# A 92-residue minibinder against a methyltransferase family protein

The target is a methyltransferase family protein from an unclassified *Rhizobium*; the sequence shown may be one domain of it.

Target sequence: MPGRGFDLWYSRLVLQHNPPPVTLSILEKAFSGLPPHGVAIVHVRTHEDGYSFKVADYLKGGFKLDMEMHSTPQHSILELADKTGCRLFELHEEPGHIDNVTSIFVFVKK

Starting design: GIRITIDGTKVSLEATPESILELKKKRKVVLGNEGGVKVEIYVEDNSLVVELEMPRKSLEETIKLVYNLPKPLERFEDYFDAIFIFVRFRDN

Modelled complex:
């Protein structure tokens, strides 16, 4: 659910079930909707060995019926935050997993 | 039942498996306005949504609140695909 008129936007375990373009669209709406000094917290998979996203392949419906797992690059999220007037306050990567990385971002609207 | 208590930046949650399954059936619970914090919890597409309305906090307090939220909510993770938390501050 995109953020709209909220001072704090927090999501956990949600975004990684969406392909990267959808995740970035959700984040753009959330970041753009934050008032000055509003806070967004993003918990999402940002790297997975062997992961590649291609729109054409996804649209063909070749994915398995299990819960989808996607990875949205850290740099894309950071670029989007900058574009929408948010600054990075903190970034943490969950320990113990070099092959697949989950990141927690704290952004503050300027 | 389900009880979420927010005191300053401290967050606590009381919930039984039965109360969580009840929430999934009813789709919504409105919890009282204790300490100036209004809480609504509802289910959308097997996702848990928690909406809070509370007195405005400083940025530092907001960040601390955010860091205190995940642990109490872990209990819900086995029952839902995702958890969203939205906060609206009230100026008083």
């Amino acid at each position: 659910m995109p953020g709209r008129g909220f001072d704090l936007w927090y999501s956990r375990l949600v975004l990684q079930h969406n392909p990267p373009p959808v995740t970035l669209s959700i984040l753009e709406k959330a970041f753009s909707g934050l008032p000055p000094h509003g806070v967004a917290i993003v918990h999402v998979r940002t790297h997975e060995d062997g992961y590649s996203f291609k729109v054409a392949d996804y649209l063909k419906g070749g994915f398995k019926l299990d819960m989808e797992m996607h990875s949205t690059p850290q740099h894309s999220i950071l670029e989007l935050a900058d574009k929408t007037g948010c600054r990075l306050f903190e970034l943490h990567e969950e320990p113990g997993h070099i092959d697949n990385v989950t990141s927690i971002f704290v952004f503050v609207k300027k | 039942g389900i009880r979420i208590t927010i005191d300053g930046t401290k967050v606590s949650l009381e919930a039984t498996p039965e109360s969580i399954l009840e929430l999934k059936k009813k789709r919504k619970v409105v919890l009282g306005n204790e300490g100036g914090v209004k809480v609504e919890i509802y289910v959308e597409d097997n996702s848990l949504v928690v909406e809070l309305e509370m007195p405005r906090k400083s940025l530092e307090e907001t960040i601390k609140l955010v860091y205190n939220l995940p642990k109490p909510l872990e209990r819900f993770e086995d029952y839902f695909d995702a958890i969203f938390i939205f906060v609206r501050f009230r100026d008083n």

All structures here are computed models, and each change in binding is likewise a computed prediction that no measurement has confirmed.

1. The first variant carries the mutation F86M, made in the starting design, which serves as the first template. It is a much better predicted binder. Residue 86 lies in the binder's last strand, which runs alongside the target strand that holds L8 to R12. F86 rests against target M1, F6 and W9; M86 keeps F6 and W9 and gives up M1. The binder also shifts in its modelled pose, so that D45 forms a salt bridge with target K29, while R56 loses its salt bridge with target D7. Methionine is as greasy as phenylalanine but more flexible, which may help it settle between two aromatic rings, though the shift could contribute as much. M86 is carried forward in the new template.

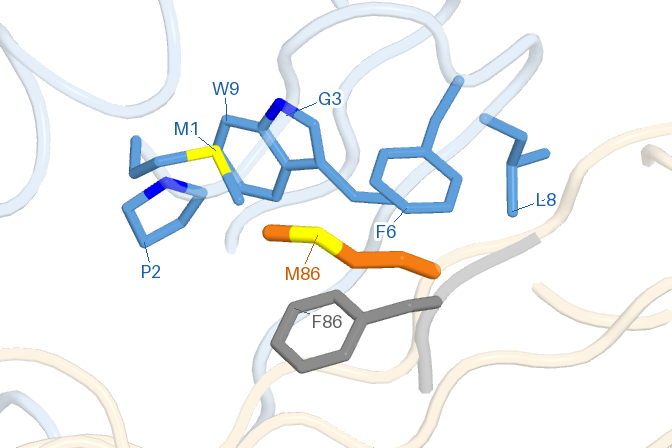
Close-up of F86M with target residues M1, P2, G3, F6, L8 and W9; the old side chain is gray, the new one orange and the target's residues blue. Throughout, dashed lines are the polar contacts of just the one model drawn; the text counts only contacts that most of the models share.

2. The next variant is F89K, at the end of the same strand. It is predicted to impair binding severely, and the template stays as it was. F89 packs against target D7, and its backbone hydrogen-bonds to the same residue. With K89 the model no longer settles on a reliable placement, so there are no new contacts to read. Lysine's positive charge might have been expected to suit the acidic D7. The prediction suggests that such an attraction does not make up for the lost hydrophobic bulk.

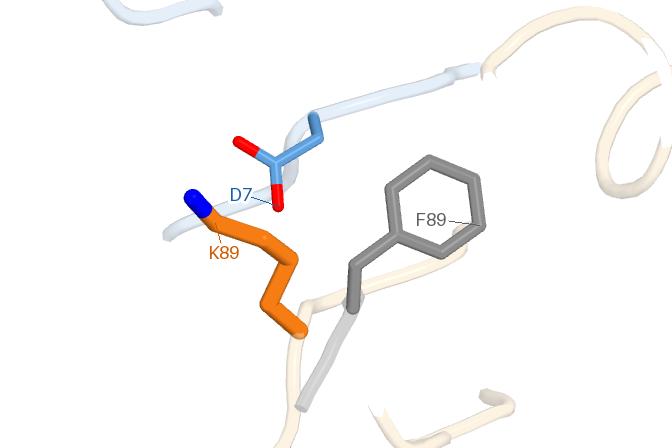
Close-up of F89K beside target residue D7.

3. The mutation V87F falls between those two positions. Predicted affinity decreases sharply, and V87 is kept. This residue pairs with the target strand through backbone hydrogen bonds to D7 and L8, and its side chain packs on L8. F87 retains all of these contacts. The losses are nearby: binder A82 comes away from target L15 and I26, and F84 from A30. A likely reason is size, since a phenyl ring needs far more room than valine's short branched side chain.

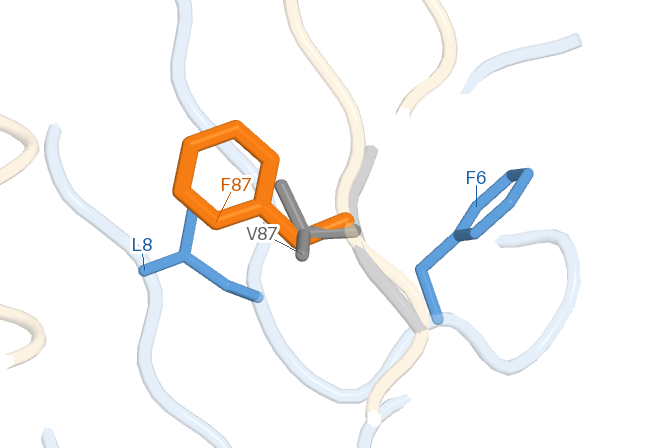
Close-up of V87F with target residues F6 and L8.

4. Two residues back along the strand, the variant I85W is a poorer predicted binder than the template, which is retained. Both I85 and W85 pair with target Y10 through the backbone and pack against it, so the direct contacts do not explain the result. Around them, binder E51 loses its packing on target F6, and A82 its packing on L15 and I26. New contacts, such as binder P72 on target V14, do not compensate. Tryptophan's bulk may be what disturbs the neighboring fit.

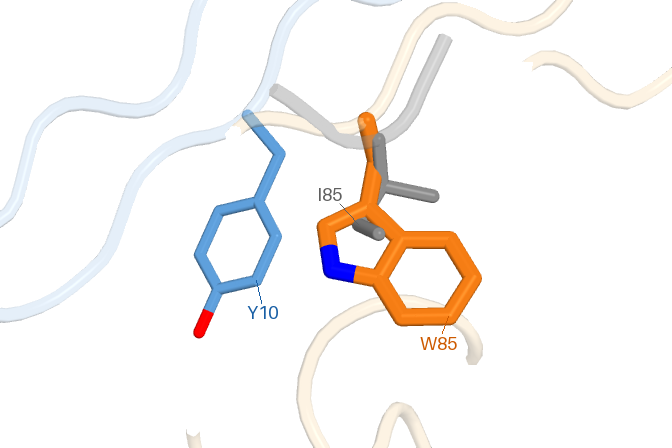
Close-up of I85W with target residue Y10.

5. D81L/V87L changes a loop residue just before the last strand together with the valine of that strand. The modelled interaction gets much weaker, and neither mutation is kept. In the template, the backbone of D81 hydrogen-bonds to target N18; L81 loses this bond and has only slight contact with target V14. L87 keeps the backbone pairing with D7 and L8 and the packing on L8. The salt bridge between binder D45 and target K29 also disappears. Leucine is larger than valine and cannot replace aspartate's charge, but the pair does not show which mutation does the harm.

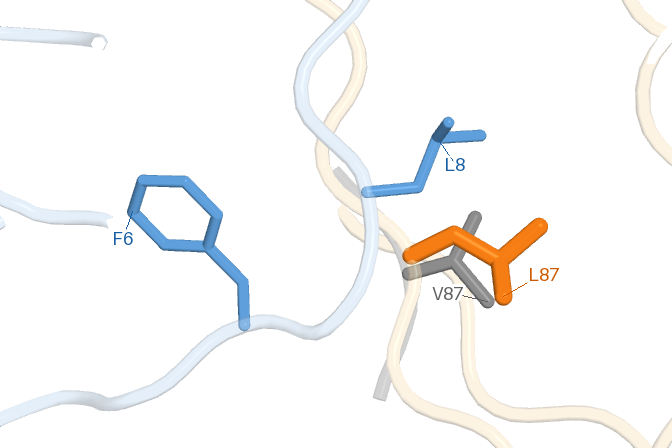
Close-up of the V87L part of the variant, with target residues F6 and L8.

6. M86N/V87E places two polar side chains next to each other in the last strand. It is predicted to impair binding greatly, and the template remains unchanged. M86 packs on target F6 and W9, while V87 packs on L8 and pairs with D7 and L8 through its backbone. For the variant, no dependable arrangement emerges from the model, so none of these contacts can be assumed to survive. Placing an amide and a negative charge against a largely hydrophobic surface is a plausible cause, but the two effects cannot be separated.

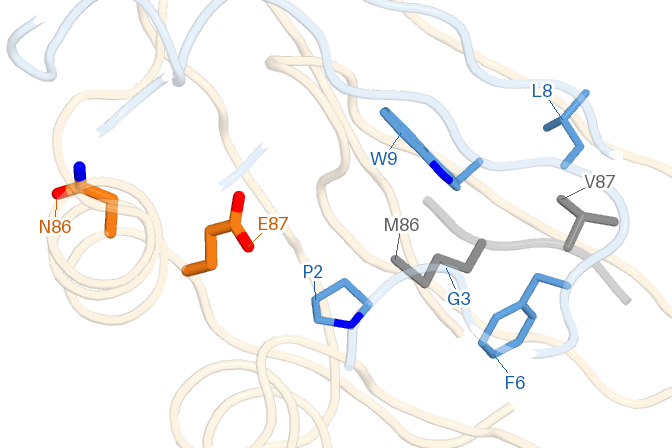
Close-up of M86N and V87E, with the variant laid onto the earlier design's pose, beside target residues P2, G3, F6, L8 and W9.

7. V87I is a smaller change, adding a single carbon to the side chain. Predicted affinity decreases, though less drastically than with phenylalanine at this position, and valine stays. I87 makes the same backbone pairing with target D7 and L8 and the same packing on L8. The pose shifts, however: binder D45 loses its salt bridge with K29, and the D81 backbone its hydrogen bond to N18. New contacts, including V66 on target L8, do not offset this. Even modest extra size may be unwelcome here.

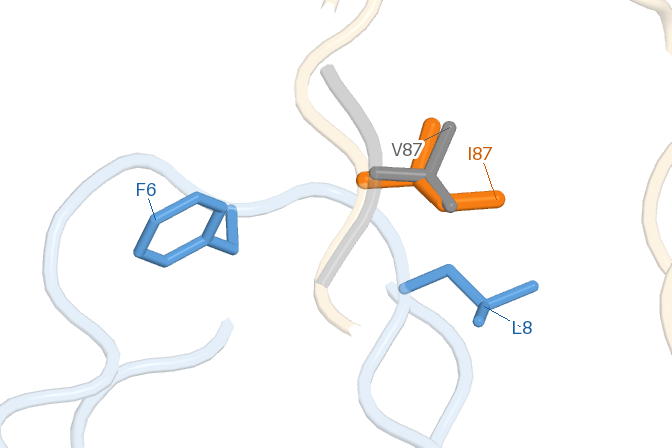
Close-up of V87I with target residues F6 and L8.

8. F89A cuts the side chain at the strand's end down to a methyl group. The variant is a far poorer predicted binder, so F89 remains. The backbone of A89 still hydrogen-bonds to target D7, but the packing against that residue is gone. Binder E51 also comes off target F6, and A82 off L15 and I26. Together with F89K, this suggests that position 89 needs hydrophobic bulk: alanine is nonpolar but too small, and lysine is long but charged.

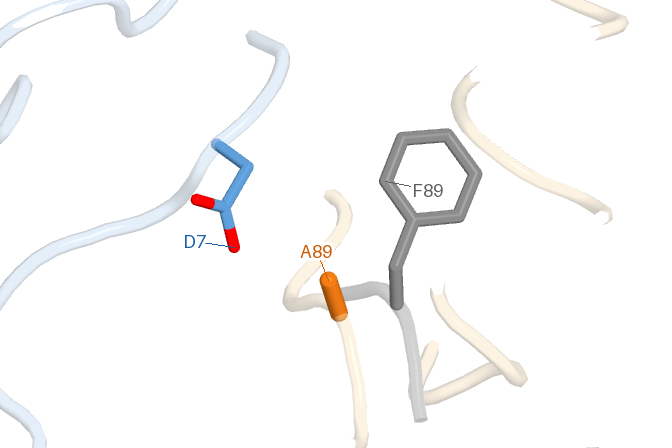
Close-up of F89A with target residue D7.

9. P70Y/F89L joins a helix mutation to another one at the strand's end. Predicted affinity increases, and both mutations enter the template. P70 sits on the binder's second helix, with only slight contact with target Y10 and R12. Y70 packs on Y10, S11 and R12, and its side chain hydrogen-bonds to the backbone of R12. L89 preserves both the packing on D7 and the backbone hydrogen bond to it. Some contacts are lost, among them binder I85 on target Y10. The new tyrosine contacts offer a likely reason for the gain, but the two mutations were not tested apart.

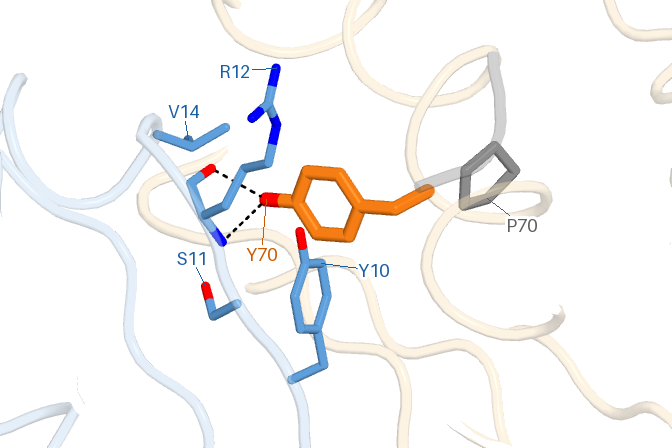
Close-up of P70Y, with the old binder laid onto the new pose, beside target residues Y10, S11, R12 and V14.

10. A82P/F84Y alters two residues near the beginning of the last strand. The modelled interaction gets much weaker, and the template keeps A82 and F84. A82 packs on target L15, whereas P82 has no lasting contact with the target. F84 touches W9, S11, I26 and A30; Y84 retains only W9 and S11. The salt bridge from binder D45 to target K29 is lost as well. Proline has no backbone NH and often disrupts strands, which could account for the loss, although this pair alone cannot prove it.

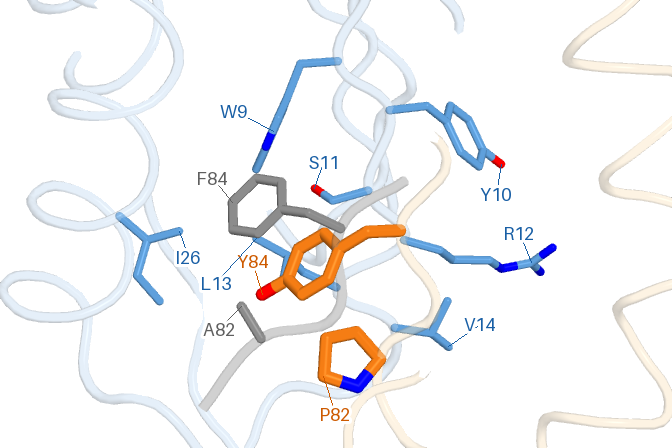
Close-up of A82P and F84Y with target residues W9, Y10, S11, R12, L13, V14 and I26.

11. E53D shortens an acidic side chain in the binder's fifth strand by one carbon. Predicted affinity is essentially unchanged, and E53 is retained. Neither E53 nor D53 makes a lasting contact with the target, and the negative charge is the same in both. The one difference noted elsewhere is that binder A82 now packs on target I26. A conservative change away from the interface would be expected to matter little.

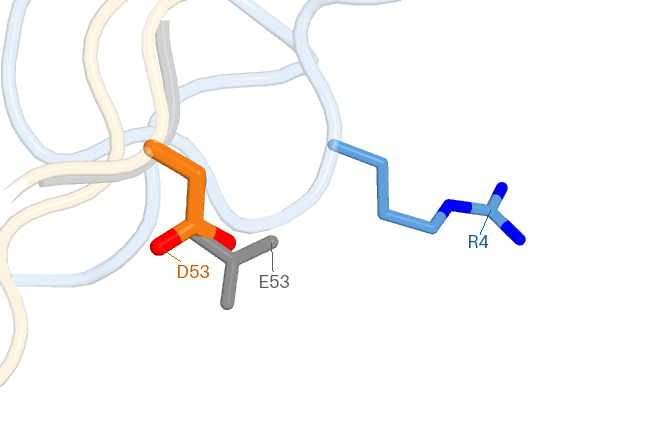
Close-up of E53D with target residue R4.

12. Y67R replaces an aromatic residue on the second helix with a positively charged one. The variant and the template are predicted to bind about equally well, and Y67 stays. Y67 has only light contact with target Y10 and R12, while R67 packs on Y10. Arginine's long side chain can lie against an aromatic ring, which may balance the loss of tyrosine and the added positive charge near R12.

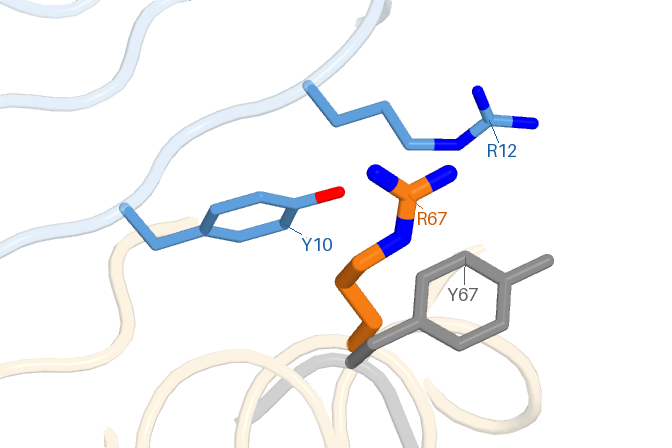
Close-up of Y67R with target residues Y10 and R12.

13. E44N removes a negative charge from the binder's fourth strand. It makes no clear difference to predicted binding, and the template keeps E44. Neither side chain holds a steady contact with the target. The likely inference is that the charge at this position contributes little to the interaction.

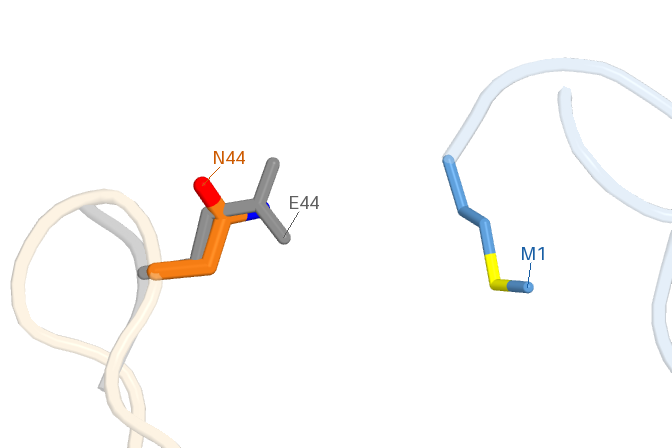
Close-up of E44N with target residue M1.

14. V66R puts a long, charged side chain on the helix face that meets the target. It is predicted to impair binding, and V66 is kept. V66 packs on target Y10. R66 does so too, adding packing on I41 and a salt bridge with E90, so the residue itself gains contacts. Yet the pose shifts: binder D45 loses its salt bridge with K29, I63 its packing on I41, and Y70 its packing on S11. Arginine's size and charge may simply fit less well than compact, nonpolar valine.

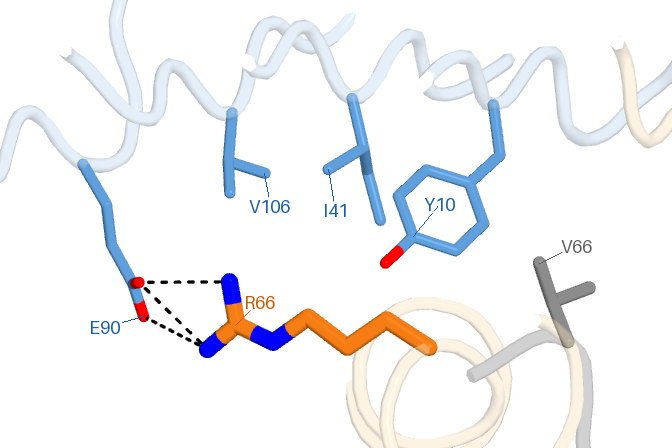
Close-up of V66R, with the old binder laid onto the new pose, beside target residues Y10, I41, E90 and V106.

15. E44F/E74W exchanges two acidic residues for aromatic ones, the first in the fourth strand and the second on the second helix. The pair is a poorer predicted binder, and both glutamates remain. F44 gains packing on target M1 and P2, where E44 had no steady contact. E74 forms a salt bridge with target R12; W74 gives that up and packs on L13 instead. Losing a negative charge opposite an arginine is a reasonable explanation, but F44 may also play a part.

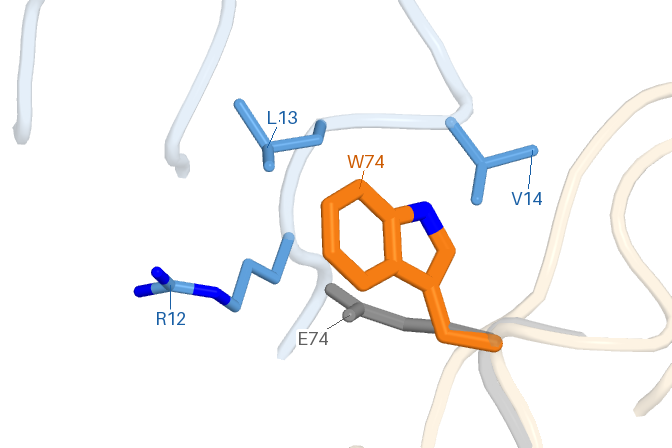
Close-up of the E74W part of the variant, with target residues R12, L13 and V14.

16. V87I returns, now in a template that also contains Y70 and L89. Once more predicted affinity decreases, and valine is retained. I87 preserves the backbone pairing with target D7 and L8 and the packing on L8, and binder I85 even gains packing on Y10. The listed contacts therefore do not explain the drop. A slight excess of size remains a possible cause, and it is consistent with the earlier result.

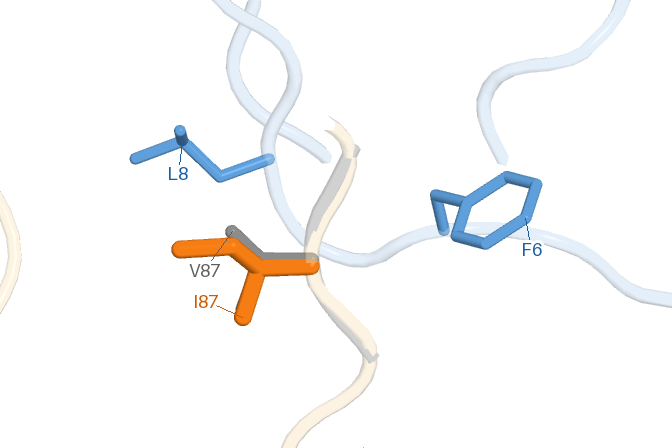
Close-up of V87I in the later template, with target residues F6 and L8.

17. Y70G/M86F strips the helix tyrosine to glycine and restores the original phenylalanine in the strand. Predicted affinity falls steeply, and the template keeps Y70 and M86. G70 loses the packing on target S11 and the side-chain hydrogen bond to the backbone of R12, leaving only faint contact with Y10 and R12. F86 still packs on F6 and W9, as M86 does. The salt bridge between binder D45 and target K29 also goes. Glycine has no side chain with which to replace tyrosine's contacts, but the two mutations' shares in the loss are unknown.

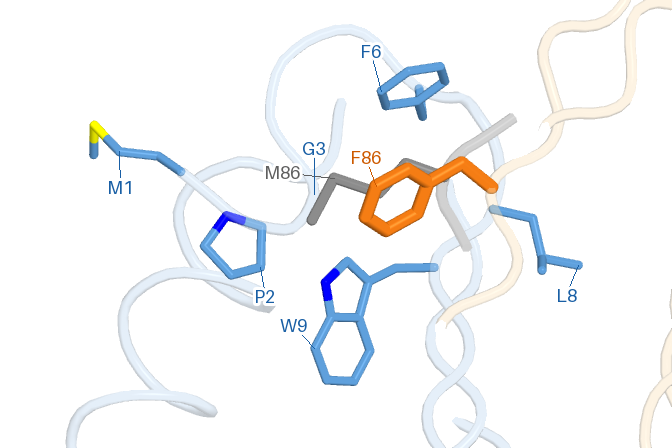
Close-up of the M86F part of the variant, with target residues M1, P2, G3, F6, L8 and W9.

18. F84Y now appears alone, without A82P. It is predicted to improve binding, and Y84 joins the template. F84 packs on target W9, S11, I26 and A30; Y84 keeps W9 and S11 only, and binder A82 comes away from L15. Fewer contacts do not explain a gain. Perhaps the added hydroxyl suits a partly polar setting near S11, but no hydrogen bond from it is seen. The comparison also implicates A82P in the earlier pair's poor result, since F84Y is favorable by itself in the same template.

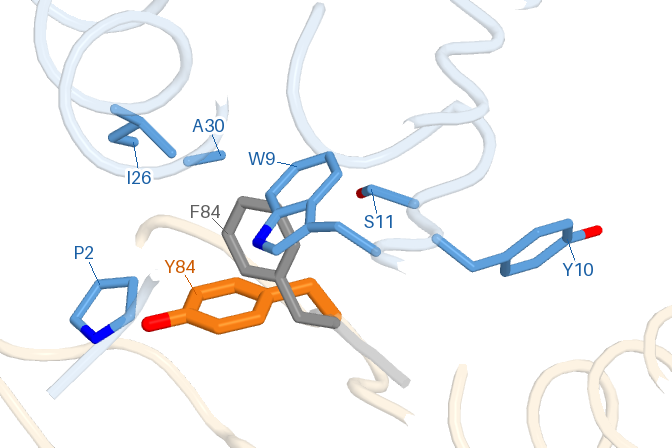
Close-up of F84Y with target residues P2, W9, Y10, S11, I26 and A30.

19. V87M tests a longer, flexible side chain in the middle of the strand. The variant is a poorer predicted binder, and V87 stays. M87 again maintains the backbone pairing with target D7 and L8 and the packing on L8. Nearby, binder E51 and R88 both lose their packing on target F6. Methionine's extra length may crowd this spot, flexible though it is.

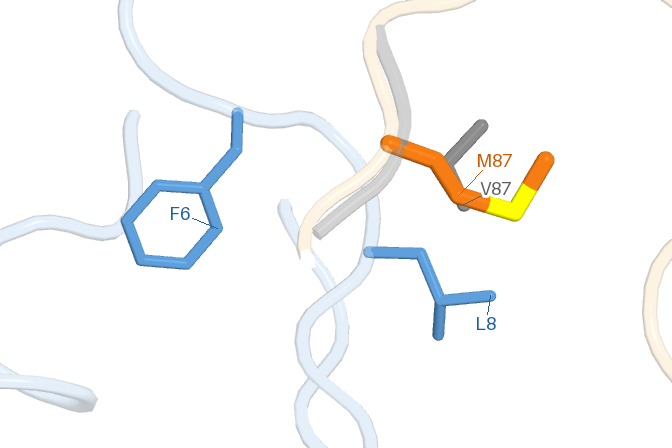
Close-up of V87M with target residues F6 and L8.

The overall best design is the template left by variant 18, carrying F86M, P70Y, F89L and F84Y. It is a far better predicted binder than the starting design.

Final design: GIRITIDGTKVSLEATPESILELKKKRKVVLGNEGGVKVEIYVEDNSLVVELEMPRKSLEETIKLVYNLYKPLERFEDYFDAIYIMVRLRDN

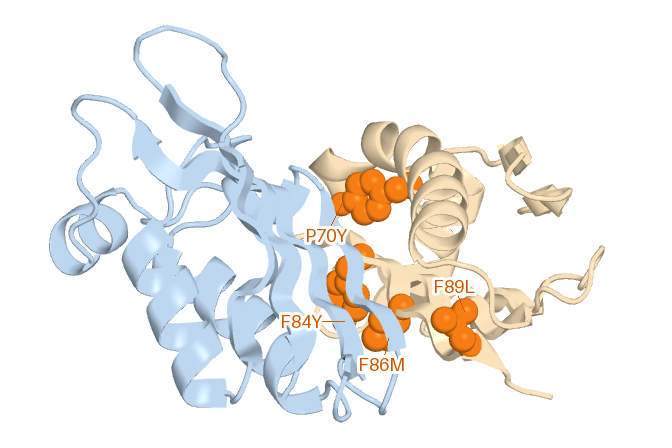
The whole final complex, with the target in pale blue, the binder in pale orange and the side chains that differ from the start as orange spheres.

What the predictions favor for this target is a binder strand paired with the target's D7 to R12 stretch, supported by a helix that packs over Y10 and R12.

In the strand, position 87 calls for valine: isoleucine, methionine and phenylalanine all do worse alone, as do leucine and glutamate in pairs. Position 86 favors methionine against F6 and W9. Position 89 needs hydrophobic bulk beside D7, not alanine or lysine; leucine works there alongside Y70, but has not been compared with phenylalanine on its own. Tyrosine is favored at 84 and isoleucine over tryptophan at 85, while proline at 82 is best avoided.

On the helix, tyrosine at 70 is probably valuable for its contacts with Y10, S11 and R12, although it was only tested in pairs. Valine suits 66 better than arginine. Glutamate at 74 is worth keeping for its salt bridge with R12, with the caution that its replacement was tested alongside another mutation. The same doubt applies to keeping aspartate at 81. Positions 44, 53 and 67 tolerate the single mutations tried, so they offer less to gain.

The broader lesson is that adding contacts is not enough. R66 gains a salt bridge and is still disfavored, whereas Y84 touches less of the target and is preferred. Side chains here need to match the available space and polarity without disturbing the strand pairing around them.